User: What is the target, and where does the binder sit on it?

The target sequence is: MQRFVLLSLAASLSALTPVMAQSLELRAHQHSSGPVTAGIGDTVQIDVVARLDCLGVSGIDLHLSLPTSAFEVIDHSPEYAGIQPFSKGSLFDNVVTAYNGISDVPEVVAEDRTHFRYAALAGLGDSRVLKGDGLVASFEVVVQGTLNHAEVRIEDTPILETRLVLPDGTTERRFVSLNGIDVSTGLFLTAIEEGSWAQVKGAVD

The starting nanobody is: EVQLVESGGGLVQAGESLRLSCAASGSISNADLVGWYRQPPGKQREGVAAIFGSGVIDYAESVKGRFAISKANAKNTVYLQMNSLRPEDTAVYYCKVWGGYYRYWGQGTQVTVSS

Predicted complex (target, then binder):
Amino acid sequence: MQRFVLLSLAASLSALTPVMAQSLELRAHQHSSGPVTAGIGDTVQIDVVARLDCLGVSGIDLHLSLPTSAFEVIDHSPEYAGIQPFSKGSLFDNVVTAYNGISDVPEVVAEDRTHFRYAALAGLGDSRVLKGDGLVASFEVVVQGTLNHAEVRIEDTPILETRLVLPDGTTERRFVSLNGIDVSTGLFLTAIEEGSWAQVKGAVD
Amino acid sequence: EVQLVESGGGLVQAGESLRLSCAASGSISNADLVGWYRQPPGKQREGVAAIFGSGVIDYAESVKGRFAISKANAKNTVYLQMNSLRPEDTAVYYCKVWGGYYRYWGQGTQVTVSS
Repeated sequence: MQRFVLLSLAASLSALTPVMAQSLELRAHQHSSGPVTAGIGDTVQIDVVARLDCLGVSGIDLHLSLPTSAFEVIDHSPEYAGIQPFSKGSLFDNVVTAYNGISDVPEVVAEDRTHFRYAALAGLGDSRVLKGDGLVASFEVVVQGTLNHAEVRIEDTPILETRLVLPDGTTERRFVSLNGIDVSTGLFLTAIEEGSWAQVKGAVD
Repeated sequence: EVQLVESGGGLVQAGESLRLSCAASGSISNADLVGWYRQPPGKQREGVAAIFGSGVIDYAESVKGRFAISKANAKNTVYLQMNSLRPEDTAVYYCKVWGGYYRYWGQGTQVTVSS
């Protein structure tokens, strides 16, 4: 009887301890809540937001993908060769950008998704610990095709590992939660004014 | 798969120089970071010098002006020139190569600096 009471108390204490969980999510800029929608020719800004909770880190390696048929990734730094999709967020503003580009991993080049990557690492100076929640980076896409369920995905595969780098510079940690975003794309260009007629057609169909 | 092999460590007197080499078994030209880390006796591993894919070079404050990192892409080799060595530079030195699809460490080379 005492053994079961002690086990019950230990389990209750363990169940009450806070669970520290690092998460990463994509957030689209839009002026209404609800499903994210965008028309062909629209630019959509997408934020990469991290919750680090109490965990101190020295870097991030972020792998993203999106359907090539629906989106074109905008070059944020056209003064450099190639495409640099990301603008630096405030959470990592004091760290070195180690990578900002389209992925060149050979296994993904022939897919129907565009893969792109952001890596930021604290320098080798003494202040290498980043904490808190906030914006990791942002990127913009242009809608170029119709897709009812265009998933912008945070990748975590054996060759596309999204990871936090711990302050020792050697340990990498997975996020507990990776939340991409779905965008419905299509032809919305004049739907509201002439679109009383177009909306009625869409509803009848 | 890339293997990293460090060499050039040894015992030296304070004020002397050493050059460490890290030979990679594959291409390092597209690495996002190539660098040197060290583990002093009884301490945690610490960063020493790094070359980022952007071309940015960074050093730990304790080695600035004394150490120089370089790489020879044609030889798949990373170097650490260590000048004006001090007893506190005594450590096992590790090479690191980090990329989107690989994260490799060497097995280390001992550097011992006597006073």

Reply: The target is a cohesin domain-containing protein from a Gemmatimonadota bacterium. The site spans strands bearing Val96, Ala98 and Leu121, the charged Asp61 and Arg117, and loops including Gly123, Leu124 and Glu172. All structures and binding outcomes here are computed predictions, not measurements. Numbering is sequential along each chain and follows no antibody scheme. Each variant is compared with its parent, the best design so far.

User: Does D58N do anything to binding at all?

Reply: Yes, it is predicted to weaken it. In CDR2, Asp58 rests against target Gly123 and hydrogen-bonds to the Leu124 backbone. Asparagine is similar in size but neutral, and the variant has no reliable pose, suggesting that the carboxylate matters. The parent stays.

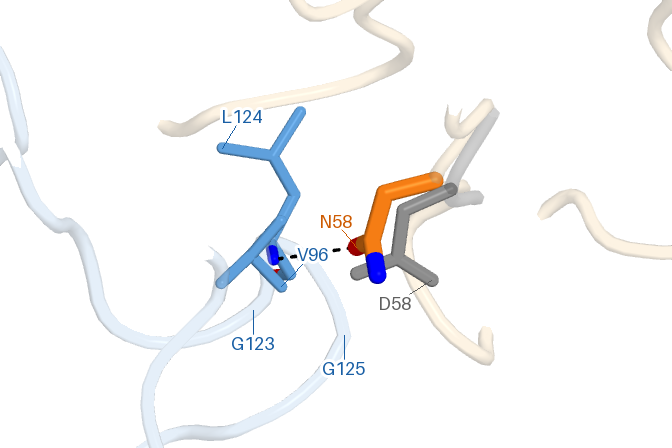
D58N is shown with the old side chain gray, the new one orange, and target Val96, Gly123, Leu124 and Gly125 blue. Dashes in these pictures mark polar contacts in a single prediction; the discussion ignores those that don't recur across predictions.

User: What's the verdict on L33R/G53S?

Reply: Unfavourable, with weaker predicted binding. Leu33 in CDR1 grazes target Leu121, while Gly53 in CDR2 has no stable contact. A long, charged arginine may suit that nonpolar spot poorly, but the variant's placement is uncertain and neither replacement is isolated.

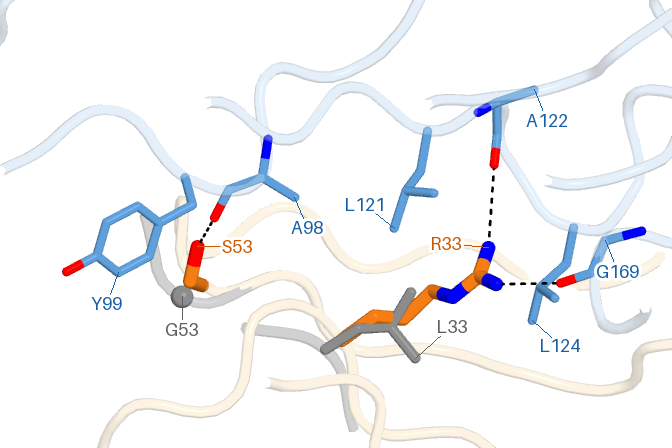
L33R/G53S is shown with target Ala98, Tyr99, Leu121 and Leu124.

User: Tighter or looser binding after N30R/L33I/Y59L?

Reply: Looser, by prediction. In the parent, Asn30 has no steady partner, and Leu33 and Tyr59 only brush target Leu121 and Leu124, respectively. The variant has no dependable pose, and such sparse contacts don't explain the loss.

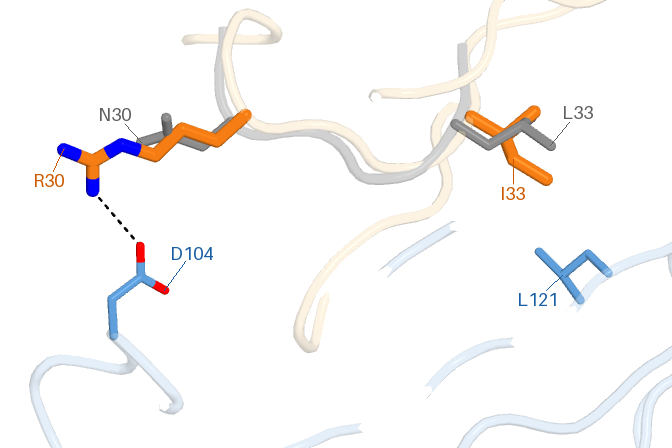
N30R/L33I is shown with target Asp104 and Leu121.

User: Is the D58E/G100M variant going to bind the target worse?

Reply: No, it is predicted to bind far better, and it becomes the parent. The longer Glu58 lies against target Val96 and Leu124, moves its hydrogen bond from the Leu124 backbone to that of Gly123, and reaches Arg128 for a salt bridge. In CDR3, Met100 covers target His63 and Val105 where glycine hardly touched the surface, although binder Tyr101 loses its packing on Val105. Extra reach and extra burial could both contribute.

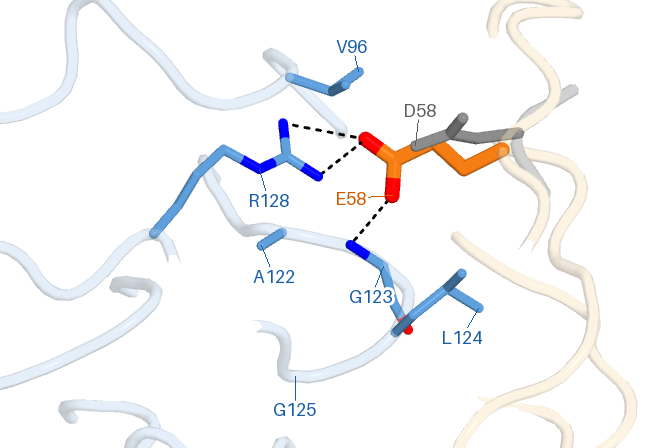
D58E is shown with target Val96, Gly123, Leu124 and Arg128.

User: Is L33N/A50W harmful or helpful?

Reply: Very harmful, according to the prediction. The parent's Leu33 sits against target Leu121 and Gly123, and its CDR2 Ala50 also meets Gly123. Asparagine gives up nonpolar surface, and tryptophan may be too big for alanine's space. Without a credible pose, both explanations are inferences.

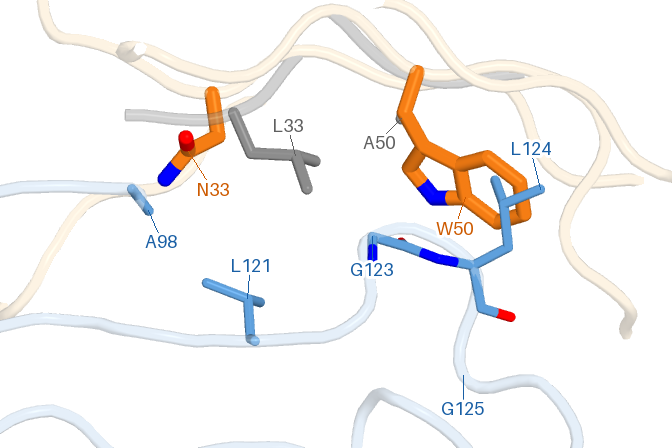
L33N/A50W is laid onto the parent's pose beside target Leu121, Gly123 and Leu124.

User: Does S54T/E58D/M100P change binding at all?

Reply: Yes, it weakens modelled binding. Thr54 in CDR2 turns a faint touch on target Thr97 into a backbone hydrogen bond, with packing on Thr97 and Ala98. However, Asp58 gives up target Val96 and Arg128, and Pro100 meets target Arg117 instead of His63 and Val105. Binder Trp98 also loses target Ala119 and its hydrogen bond to Glu172. These losses apparently outweigh the additions.

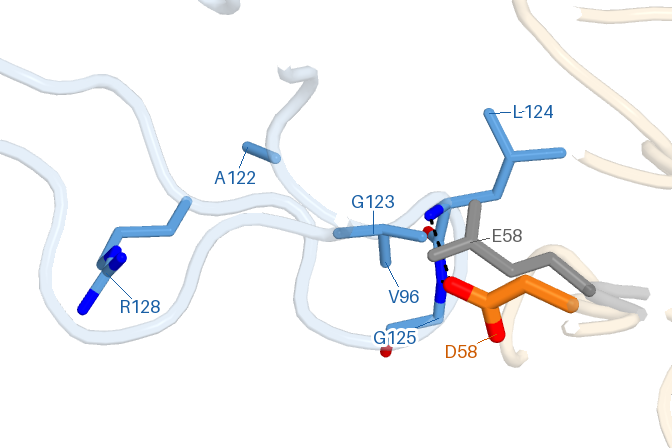
E58D is shown with target Val96, Gly123, Leu124 and Arg128.

User: What's the verdict on E58I/R103Y?

Reply: Strongly unfavourable, with much weaker computed binding. Isoleucine cannot reproduce Glu58's polar bonds to target Gly123 and Arg128, and tyrosine cannot form the salt bridges from CDR3's Arg103 to target Asp61 and Glu172. No reliable pose emerges, and either lost charge could be responsible.

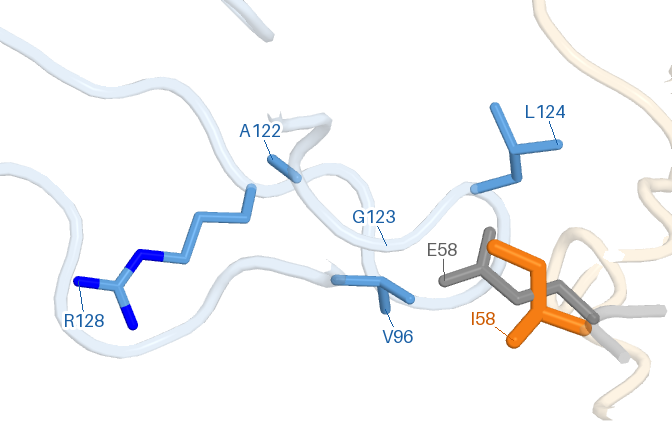
E58I is shown with target Val96, Gly123, Leu124 and Arg128.

User: Tighter or looser after L33T/A50L/F52Y?

Reply: Much looser, in the prediction. Phe52 in CDR2 spans target Val96, Ala98, Leu121 and Gly123, whereas tyrosine keeps only Val96. Binder Thr33 leaves target Leu121 and Gly123 to touch Ala98 and hydrogen-bond to its backbone, while binder Leu50 meets target Leu124 instead of Gly123.

Contacts shift elsewhere too: framework Tyr37 gains target Thr170, but binder Lys96 loses its hydrogen bond to target Gly169. Added bulk and polarity may together unsettle a close, nonpolar fit.

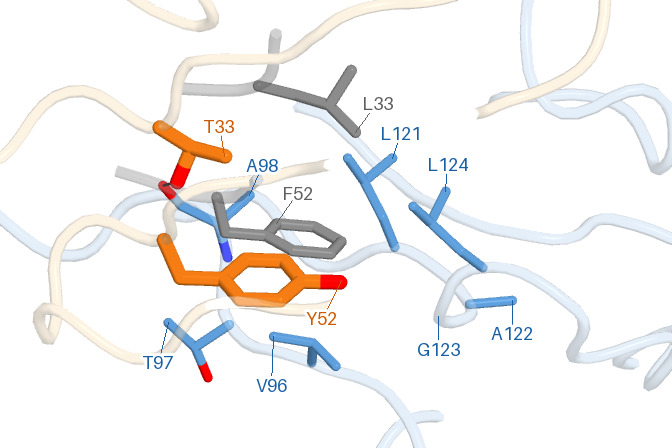
L33T/F52Y is shown with target Val96, Ala98, Leu121 and Gly123.

User: Is the D32W/F52I/Y101R variant going to bind worse?

Reply: Yes, it is expected to bind far worse. Tryptophan removes the salt bridge from CDR1's Asp32 to target Arg117, and isoleucine lacks the broad ring that Phe52 lays across the nonpolar patch. Binder Tyr101 only skims target Val105, Pro106 and Glu107, so it has less to lose. The pose is uncertain, and no single cause can be assigned.

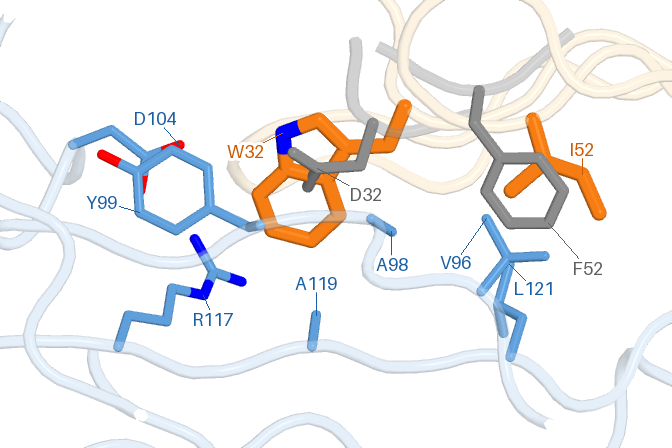
D32W/F52I is shown with target Val96, Tyr99, Arg117 and Leu121.

User: Is N30G/E58D/M100G harmful or helpful?

Reply: Very harmful to predicted binding. Binder Asn30 has no lasting contact, but the other replacements restore starting residues, removing the glutamate that reaches target Arg128 and the methionine that covers His63 and Val105. That reversal probably explains the drop, though there is no trustworthy pose to inspect.

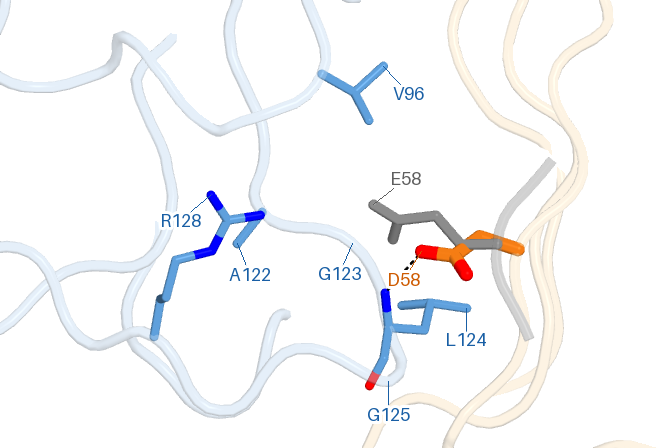
E58D is shown beside target Val96, Gly123, Leu124 and Arg128.

User: Does G53S alone do anything to binding?

Reply: Yes, it greatly strengthens predicted binding, and this variant becomes the parent. Binder Gly53 has no consistent partner and serine only grazes target Ala98, so contacts don't explain so large a gain. Serine may steady CDR2 by restricting its backbone. The earlier L33R/G53S loss now points toward the arginine, although that variant has a different parent.

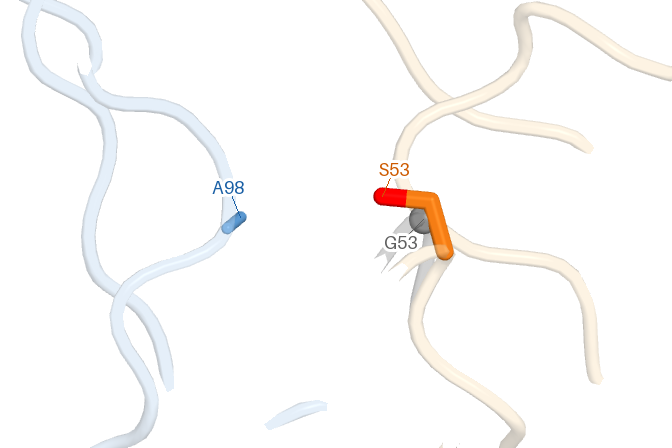
G53S is shown with target Ala98.

User: What's the verdict on Y101S?

Reply: Neutral. Predicted binding is about unchanged, so the parent keeps Tyr101. That tyrosine now hydrogen-bonds to target Glu107, whereas serine touches target Ile159. Binder Met100 trades target His63 for Tyr99 and Ser103, and binder Glu58 adds a hydrogen bond to the target's Leu124 backbone. The exchanges may roughly cancel.

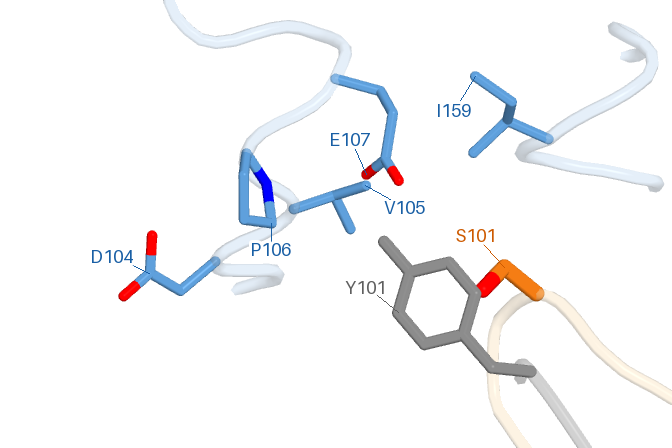
Y101S is shown with target Val105, Glu107 and Ile159.

User: Tighter or looser binding after G99V/R103K?

Reply: Far looser, as modelled. Binder Gly99 lightly touches target Arg117, and binder Arg103 lies against target Glu172 in a salt bridge. Valine may crowd or strain CDR3, while lysine keeps the charge but loses arginine's flat hydrogen-bonding group. The variant cannot be placed confidently, and the two effects remain unseparated.

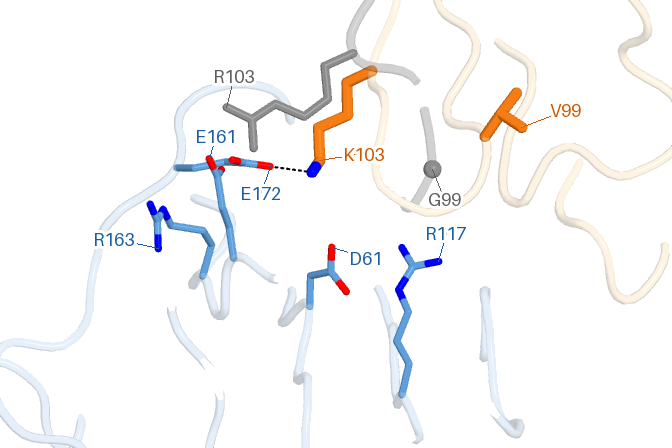
G99V/R103K is shown with target Asp61, Arg117 and Glu172.

User: Is the V56I/Y59I/G99I variant going to bind worse?

Reply: Yes, far worse by prediction. Binder Ile56 keeps valine's contact with target Val96, while Ile59 and Ile99 lose faint touches on target Leu124 and Arg117, respectively. Hydrogen bonds appear to target Ala98, Leu124 and Asp126, but target Gly123 loses its packing with binder Leu33 and Ala50 and its hydrogen bond to Tyr37. Both variants with a branched residue at binder position 99 fare badly, hinting that CDR3 needs glycine's small size or flexibility.

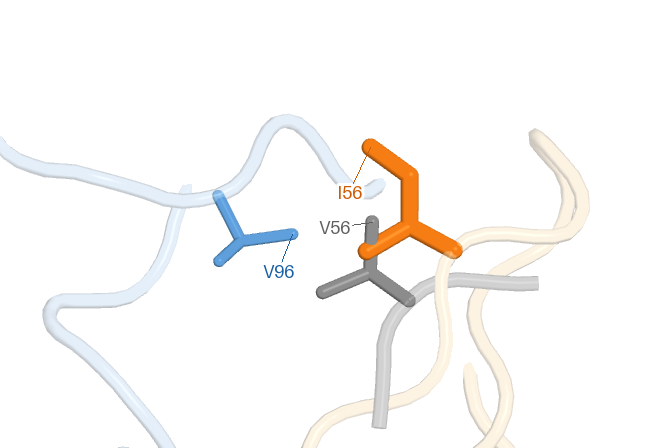
V56I is shown with target Val96.

User: Is S53Q/S54N/Y101R harmful or helpful?

Reply: Helpful, the prediction suggests, and all three replacements pass into the parent. Binder Arg101 makes a salt bridge with target Glu107 where tyrosine made a hydrogen bond. Binder Asn54 bonds to the target's Thr97 backbone where serine had no steady contact, while Gln53 loses serine's light touch on target Ala98. The charge pair and backbone bond are plausible contributors, but neither is isolated.

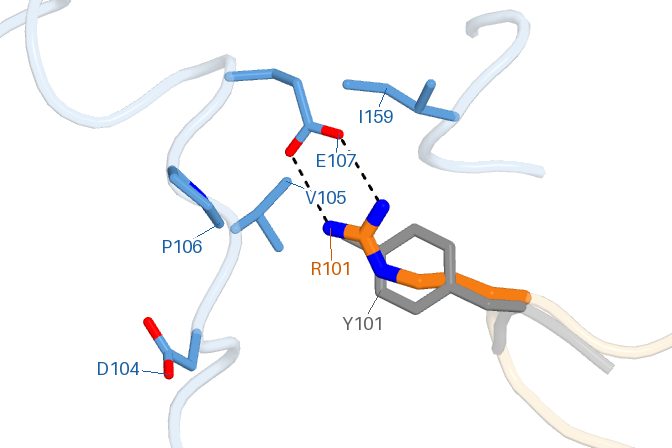
Y101R is shown with target Val105, Pro106 and Glu107.

User: Does E58D/R101Y do anything to binding?

Reply: Yes, it sharply weakens predicted binding. Binder Asp58 hydrogen-bonds to the backbone of target Leu124 instead of Gly123 and loses the Leu124 packing. Tyr101 reduces the salt bridge with target Glu107 to a hydrogen bond. Binder Leu33 and Tyr37 also lose target Gly123, and Tyr37 loses target Thr170. The shorter acid may seat the Gly123 loop less well, though the lost charge could matter too.

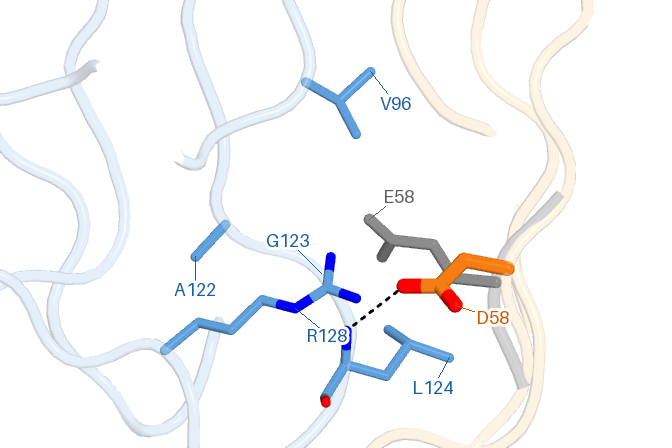
E58D is shown near target Val96, Gly123, Leu124 and Arg128.

User: Which design comes out best overall?

Reply: The one carrying G53Q/S54N/D58E/G100M/Y101R. Its interface is confidently modelled, and it is predicted to bind far better than the starting nanobody.

Its sequence is: EVQLVESGGGLVQAGESLRLSCAASGSISNADLVGWYRQPPGKQREGVAAIFQNGVIEYAESVKGRFAISKANAKNTVYLQMNSLRPEDTAVYYCKVWGMRYRYWGQGTQVTVSS

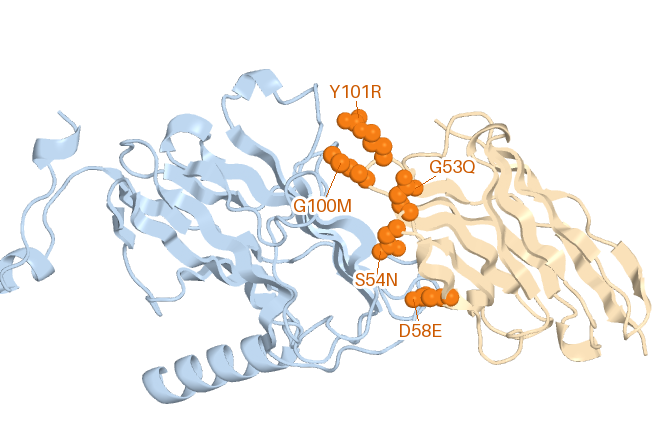
The whole final complex is shown with the target pale blue, the binder pale orange, and side chains that differ from the start as orange spheres.

User: What does this target want from a binder?

Reply: The predictions favour a close, nonpolar fit over target Val96, Ala98, Leu121 and Gly123, supplied by binder Phe52 with Leu33, Val56 and a small Ala50. Binder Glu58 and Tyr37 hold the target's Gly123 backbone, while binder Asn54 and Lys96 bond to the backbones of target Thr97 and Gly169. At binder position 53, serine is favoured over glycine, and glutamine is accommodated.

In CDR3, they favour broad side chains, with Trp98 over target Asp61, Ala119 and Leu121, and Met100 over target His63, Val105 and Arg117. They also favour matched charges: binder Asp32 with target Arg117, binder Arg103 with target Asp61 and Glu172, and binder Arg101 with target Glu107, although position 101 looks more tolerant.

They disfavour shortening or neutralising the binder's acid at 58. Bulk at 50, branching at 99, and replacing Asp32, Leu33, Phe52, Met100 or Arg103 also look best avoided, though that evidence comes only from combined replacements.